Substitutions in a minibinder against a YlxR family protein

The target is a YlxR family protein from Actinomycetaceae.

Target sequence: MVRTCVGCSRRALRADLIRVVVSKDGVCTVDPTSAQPGRGAWIHPDPTCIETARKRRAFQRALSCEDDIDAHMWDQLGQVASSRAHSALVE

Starting binder sequence: QYYKTWERSGIKDEDDALDAMYSIVDEVIALRNEDVYDLDLALVSEEGGILRRRAEIEYLNSDLLSVVDVEYDANAGTVTAGLYYRRENQ

Structure prediction before any mutation:
Amino acid sequence: MVRTCVGCSRRALRADLIRVVVSKDGVCTVDPTSAQPGRGAWIHPDPTCIETARKRRAFQRALSCEDDIDAHMWDQLGQVASSRAHSALVE
Amino acid sequence: QYYKTWERSGIKDEDDALDAMYSIVDEVIALRNEDVYDLDLALVSEEGGILRRRAEIEYLNSDLLSVVDVEYDANAGTVTAGLYYRRENQ
């Protein structure tokens, strides 16, 4: 129901957060439907939260992955965040 | 009442405390030998140099959660943790 954003450490409804999961290969990927099994972490669709997580290596820490996260993951996260922000503005 | 507890010393700051806490979470996951579905780490309180967090671990094929209470004492430079189990309906 609720989860803690790894960027700002504030709690929110799962529906308001984006899930990132780590694969068996140790690769972090965005899980837009929140349906993928595996160890996950959650973040606000907010550029400030995303930038904080990038700078502080929040996903590597929370998901216990050692590799630098692929630029594709950050791009996809930004795209999903932008899509949710657009949807929230449409009445 | 905890089924198992941990103590880590030499903890220098909050980032170091988070690293210690996630290391404990990894051990907790290993005790179940089950596929993890999700992990939540909540900030419970922060007062008087004591930072308290709670990790809740959901497993793919079980309604029994692992719950870890974690305390970082900045003055003592320690992280302590306690594991208990909770059903999703509690």

All structures and outcomes described here are model predictions, not experimental measurements.

1. How do the binder substitutions L39V and L51Y affect the predicted favourability of binding? Leu39, on strand 2, grazes target Arg39, Gly40, Trp42 and Ala62, while Leu51 makes no lasting contact. Result: Predicted favourability goes up, and this variant becomes the parent, the design on which further substitutions are made. Val39 rests against target Arg39, and binder Val39 and Tyr37 both gain backbone hydrogen bonds with target Gly40. Valine's preference for strands may help this pairing, though Tyr51, still off the interface, could also contribute.

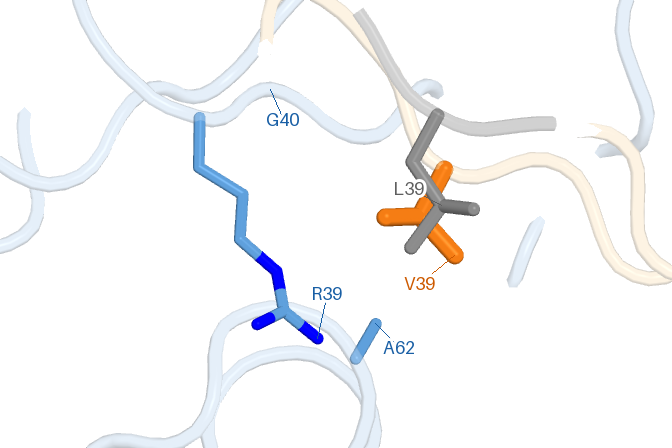
L39V beside target Arg39, Gly40 and Ala62, with the old side chain gray, the new one orange and target residues blue. Each close-up shows one of several predicted models, with close polar atoms joined by dashes; the text goes by what most predictions agree on, which may be fewer bonds.

2. What is the binding consequence of Y37D with A42L? Binder Tyr37 lies against target Arg19 and hydrogen-bonds to the backbone of target Ser34; binder Ala42 brushes target Thr4 and Arg11. Result: Predicted binding is essentially unaltered, and the parent stays. Asp37 loses the Ser34 bond but forms a salt bridge with Arg19, while Leu42 leans on Arg11. These gains may offset the loss of the ring.

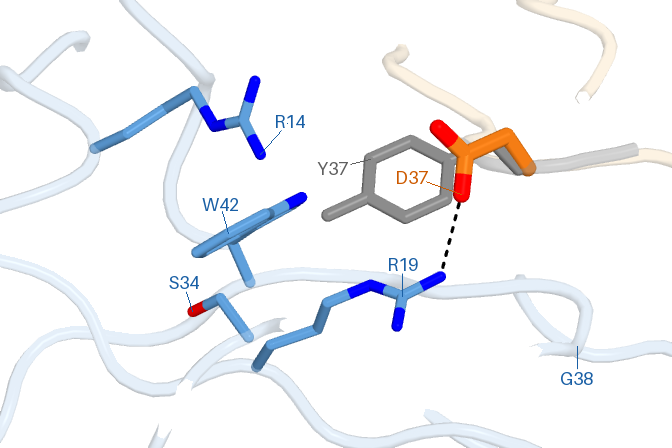
Y37D with target Arg19, Ser34 and Trp42.

3. True or false: with D38Y and A42Y, the design is predicted to bind less well than the parent? Binder Asp38 forms salt bridges with target Arg3 and Arg19 and a hydrogen bond with target Trp42; Ala42 makes only light contact. Result: False; it is predicted to bind about as well, and the parent is kept. Tyr38 lies against target Arg3 and Trp42 and bonds to the target's Thr4 backbone, while Tyr42 meets target Arg11. The new contacts plausibly compensate for the lost charge pairs.

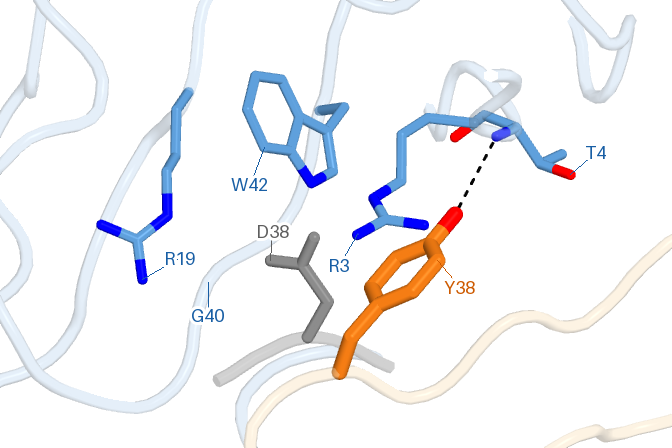
D38Y with target Arg3, Thr4, Arg19 and Trp42.

4. Can I29Y with Y37T be regarded as beneficial? Binder Ile29, on helix 1, skims target Arg39, and Tyr37 engages target Arg19, Ser34 and Gly40. Result: No, the pair is predicted to be detrimental. Thr37 keeps only a backbone hydrogen bond to Arg19, and Tyr29 finds no stable partner. The likely cost is that nothing replaces the contacts of Tyr37.

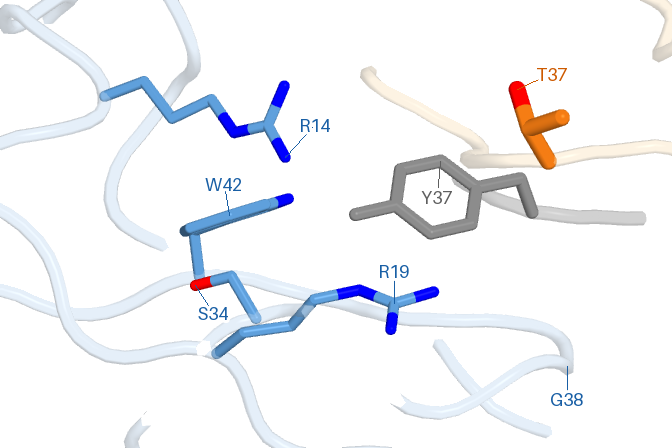
Y37T with target Arg19, Ser34 and Trp42.

5. How is binding affected by L18D and L41Y? Binder Leu18 sits against target Arg61, and Leu41 just reaches target Thr4. Result: Its computed favourability goes down. Tyr41 gains hydrogen bonds to target Arg39 and the target's Ala62 backbone, but Asp18 hardly meets Arg61 despite their opposite charges. Nonpolar packing may suit position 18 better, although either substitution could be responsible.

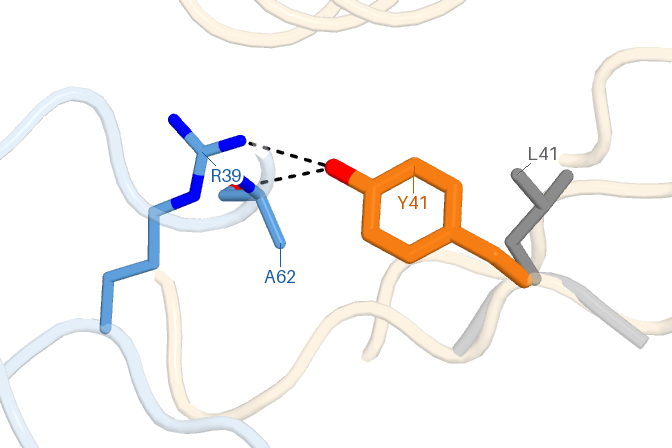
L41Y with target Arg39 and Ala62.

6. What do D40N and R53Y mean for binding? Binder Asp40 hydrogen-bonds to target Thr4 and forms a salt bridge with target Arg11; Arg53 grazes target Ser9. Result: Predicted binding is reduced. Asn40 retains the hydrogen bonds but loses the salt bridge, and Tyr53 has no persistent contact. The missing negative charge is a plausible cause, but is not tested alone.

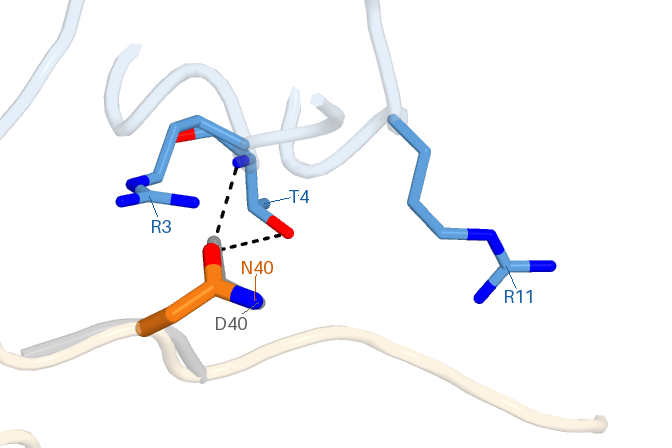
D40N with target Arg3, Thr4 and Arg11.

7. True or false: with E14A and D40S, the design is expected to bind less well than the parent? Binder Glu14 brushes target Arg56, while Asp40 engages target Arg3, Thr4 and Arg11. Result: True, modelled binding is weaker. Ala14 makes no lasting contact, and Ser40 only skims Thr4. Serine, short and uncharged, seems a poor stand-in for this aspartate.

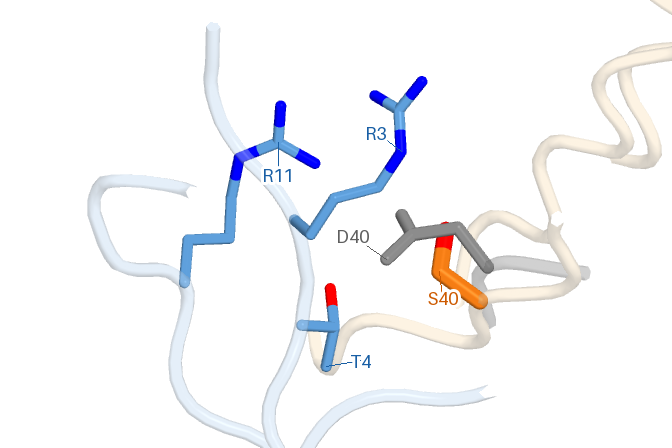
D40S with target Arg3, Thr4 and Arg11.

8. Are Y22Q and D26L beneficial for engaging the target? On helix 1, binder Tyr22 rests on target Arg61 and Ala62, while Asp26 pairs with target Arg39 and hydrogen-bonds to target Ser64. Result: No, they are predicted to be highly detrimental. The variant cannot be placed reliably on the target, so its contacts are unknown. Removing aromatic packing and polar bonds together may unseat the helix.

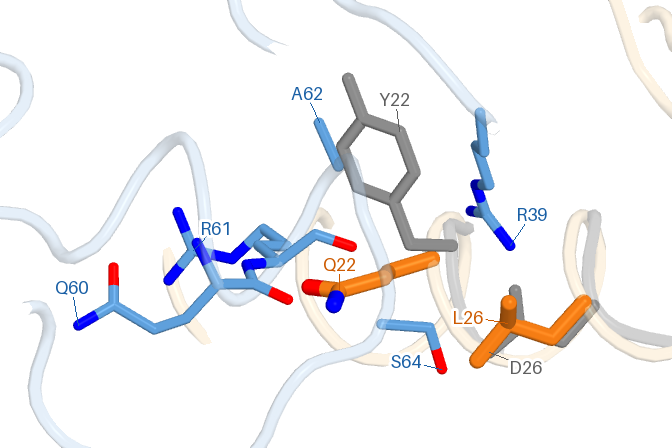
Y22Q and D26L, laid onto the parent's pose, with target Arg39, Arg61, Ala62 and Ser64.

9. How does the computed favourability of binding respond to Y22V and R53Y? Binder Tyr22 covers target Arg61 and Ala62, and Arg53 lightly touches target Ser9. Result: It is predicted to fall. Val22 keeps Arg61 but loses Ala62, perhaps because it is too small to span both. Tyr53 stays off the interface, yet it also appears in trial 6 and may share the blame.

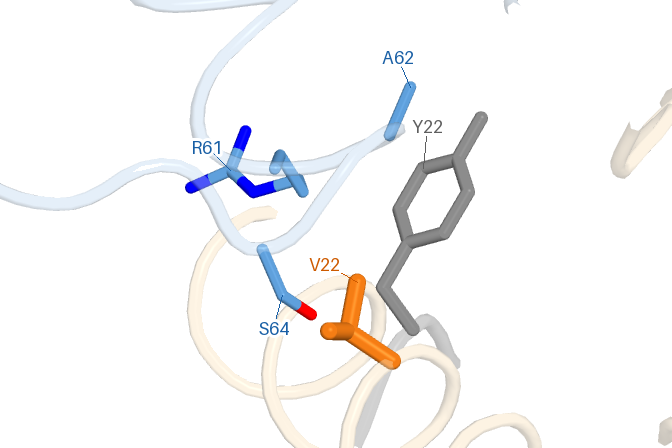
Y22V with target Arg61, Ala62 and Ser64.

10. What is the binding consequence of D19E with D40S? Binder Asp19 forms a salt bridge with target Arg61, and Asp40 contacts target Arg3, Thr4 and Arg11. Result: Predicted binding is greatly reduced. Glu19 loses Arg61 despite keeping its charge, and Ser40 again only grazes Thr4. The drop exceeds that with D40S in trial 7, suggesting that side-chain length matters at position 19.

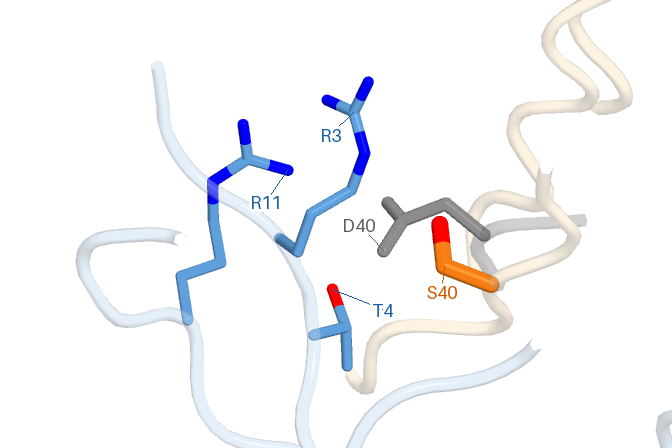
D40S with target Arg3, Thr4 and Arg11.

11. True or false: with L60E and L65E, the design is predicted to bind less well than the parent? Neither binder Leu60, in a loop, nor Leu65, on strand 4, consistently touches the target. Result: False; it is predicted to bind better and becomes the parent. Glu60 hydrogen-bonds to the backbone of target Gly38, while Glu65 remains unengaged. Both the new bond and the added negative charge may suit this arginine-rich site.

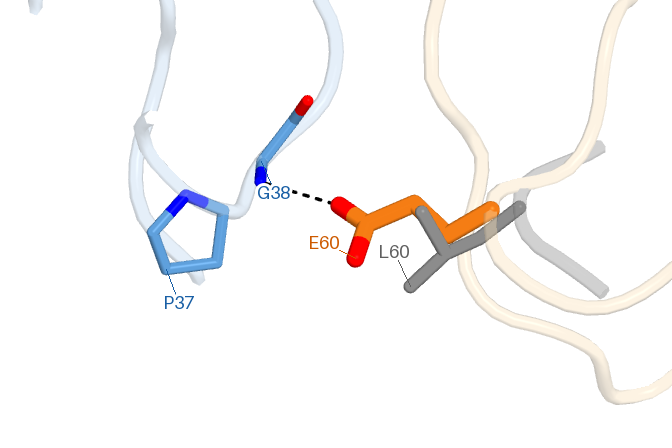
L60E with target Pro37 and Gly38.

12. Can Y37N with E60Q be considered beneficial? In this parent, Tyr37 lies against target Arg19 and Trp42 and bonds to target Ser34; Glu60 bonds to target Gly38. Result: No, the computed effect is detrimental. Asn37 hydrogen-bonds to Arg19 but gives up the ring's packing and the Ser34 bond, while Gln60 merely brushes target Pro37 and Gly38. Either loss could explain the decline.

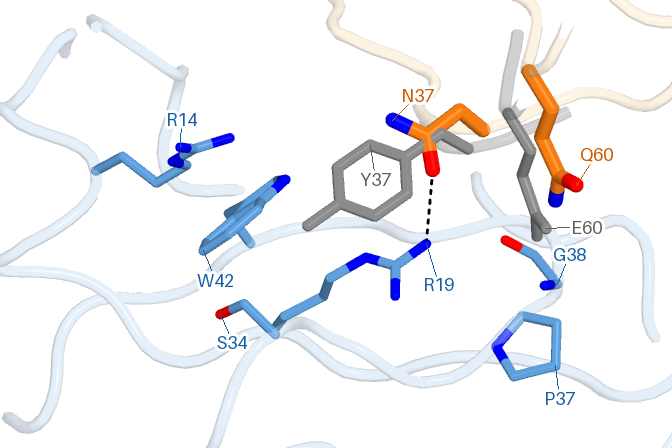
Y37N and E60Q with target Arg19, Ser34, Pro37, Gly38 and Trp42.

13. How is binding affected by D35Y and Y37W? Binder Asp35, in a loop, forms a salt bridge with target Lys24, and Tyr37 touches target Arg19, Ser34, Gly40 and Trp42. Result: Predicted favourability goes down sharply. Tyr35 trades the salt bridge for packing on Lys24. Trp37 rests on target Arg19 and Ala35 but loses Ser34 and Trp42, hinting that an aromatic ring alone is not enough.

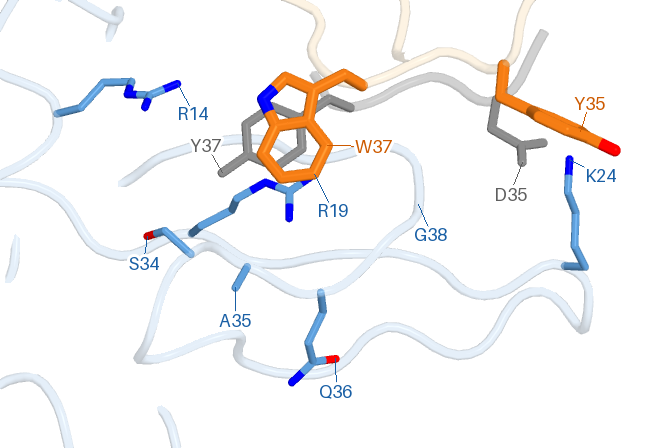
D35Y and Y37W with target Arg19, Lys24, Ser34 and Ala35.

14. What do D26N and E65L mean for binding? Binder Asp26 has a salt bridge to target Arg39 and a hydrogen bond to target Ser64; Glu65 has no regular target partner. Result: Predicted binding is enhanced, and this variant becomes the parent. Asn26 hydrogen-bonds to both Arg39 and Ser64, while the restored Leu65 stays off the interface. The contacts do not explain the gain, which could come from either substitution.

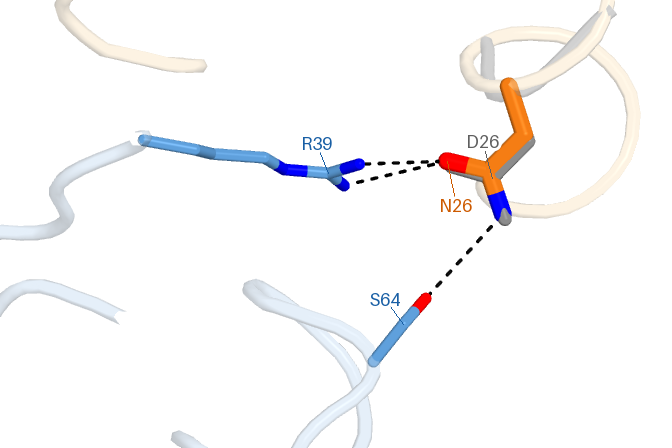
D26N with target Arg39 and Ser64.

15. True or false: with Y37I and E60H, the design is predicted to bind less well than the parent? Binder Tyr37 still engages target Arg19, Ser34, Gly40 and Trp42, and Glu60 bonds to target Gly38. Result: True, it is expected to bind far less well. Ile37 keeps only its backbone hydrogen bonds, and His60 loses hold of the target. The missing side-chain contacts at both positions probably add up.

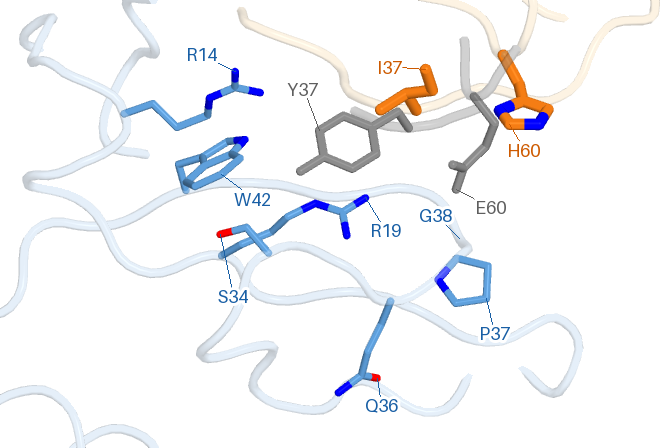
Y37I and E60H with target Arg19, Ser34, Gly38 and Trp42.

16. Can D15E with D40L be regarded as beneficial? Binder Asp15 forms a salt bridge with target Arg61, and Asp40 bonds to target Thr4 and Arg11. Result: No, the pair is predicted to be severely detrimental, and no reliable bound arrangement emerges. Leucine cannot supply aspartate's polar bonds, and the longer Glu15 may fit poorly, but their effects cannot be separated.

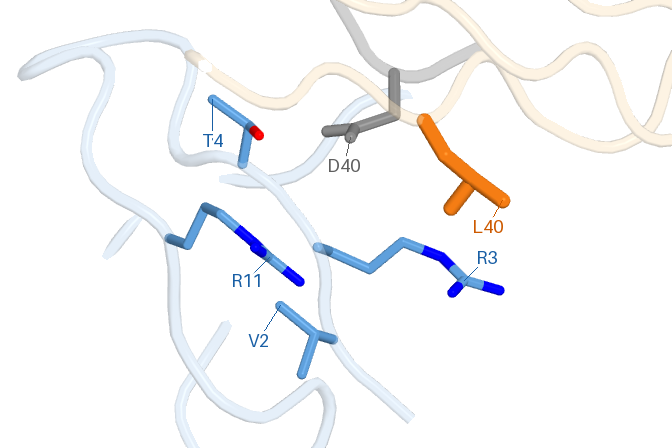
D40L with target Arg3, Thr4 and Arg11.

The best design overall comes from trial 14. It carries D26N, L39V, L51Y and L60E, ranks far above the starting binder, and has a confidently predicted interface.

Final binder sequence: QYYKTWERSGIKDEDDALDAMYSIVNEVIALRNEDVYDVDLALVSEEGGIYRRRAEIEYENSDLLSVVDVEYDANAGTVTAGLYYRRENQ

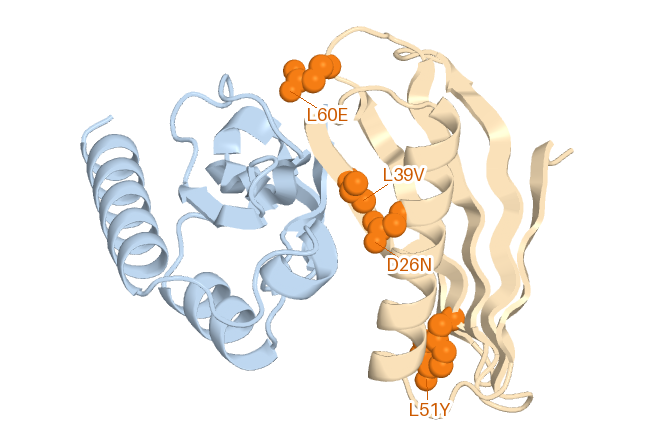
The whole final complex, with the target pale blue, the binder pale orange and side chains that differ from the start as orange spheres.

The predictions favour an acidic binder that pairs a strand with the backbone of target Gly40. On that strand they favour Tyr37 for packing and hydrogen bonding, Val39 against target Arg39, and Asp40 facing target Thr4 and Arg11. Binder Asp35, Asp38, Glu56 and Glu58 add salt bridges, and Glu60 reaches target Gly38. On helix 1, Asp15, Leu18, Asp19 and Tyr22 gather around target Arg61, while position 26 appears to need hydrogen bonding rather than charge.

Because the substitutions come in pairs, individual effects remain inferences. Binder positions 38 and 42 seem to tolerate larger side chains. The predictions argue against removing the charge at 40, lengthening Asp19, shrinking Tyr22 or replacing Tyr37, where only the variant with an aspartate paired to target Arg19 holds level.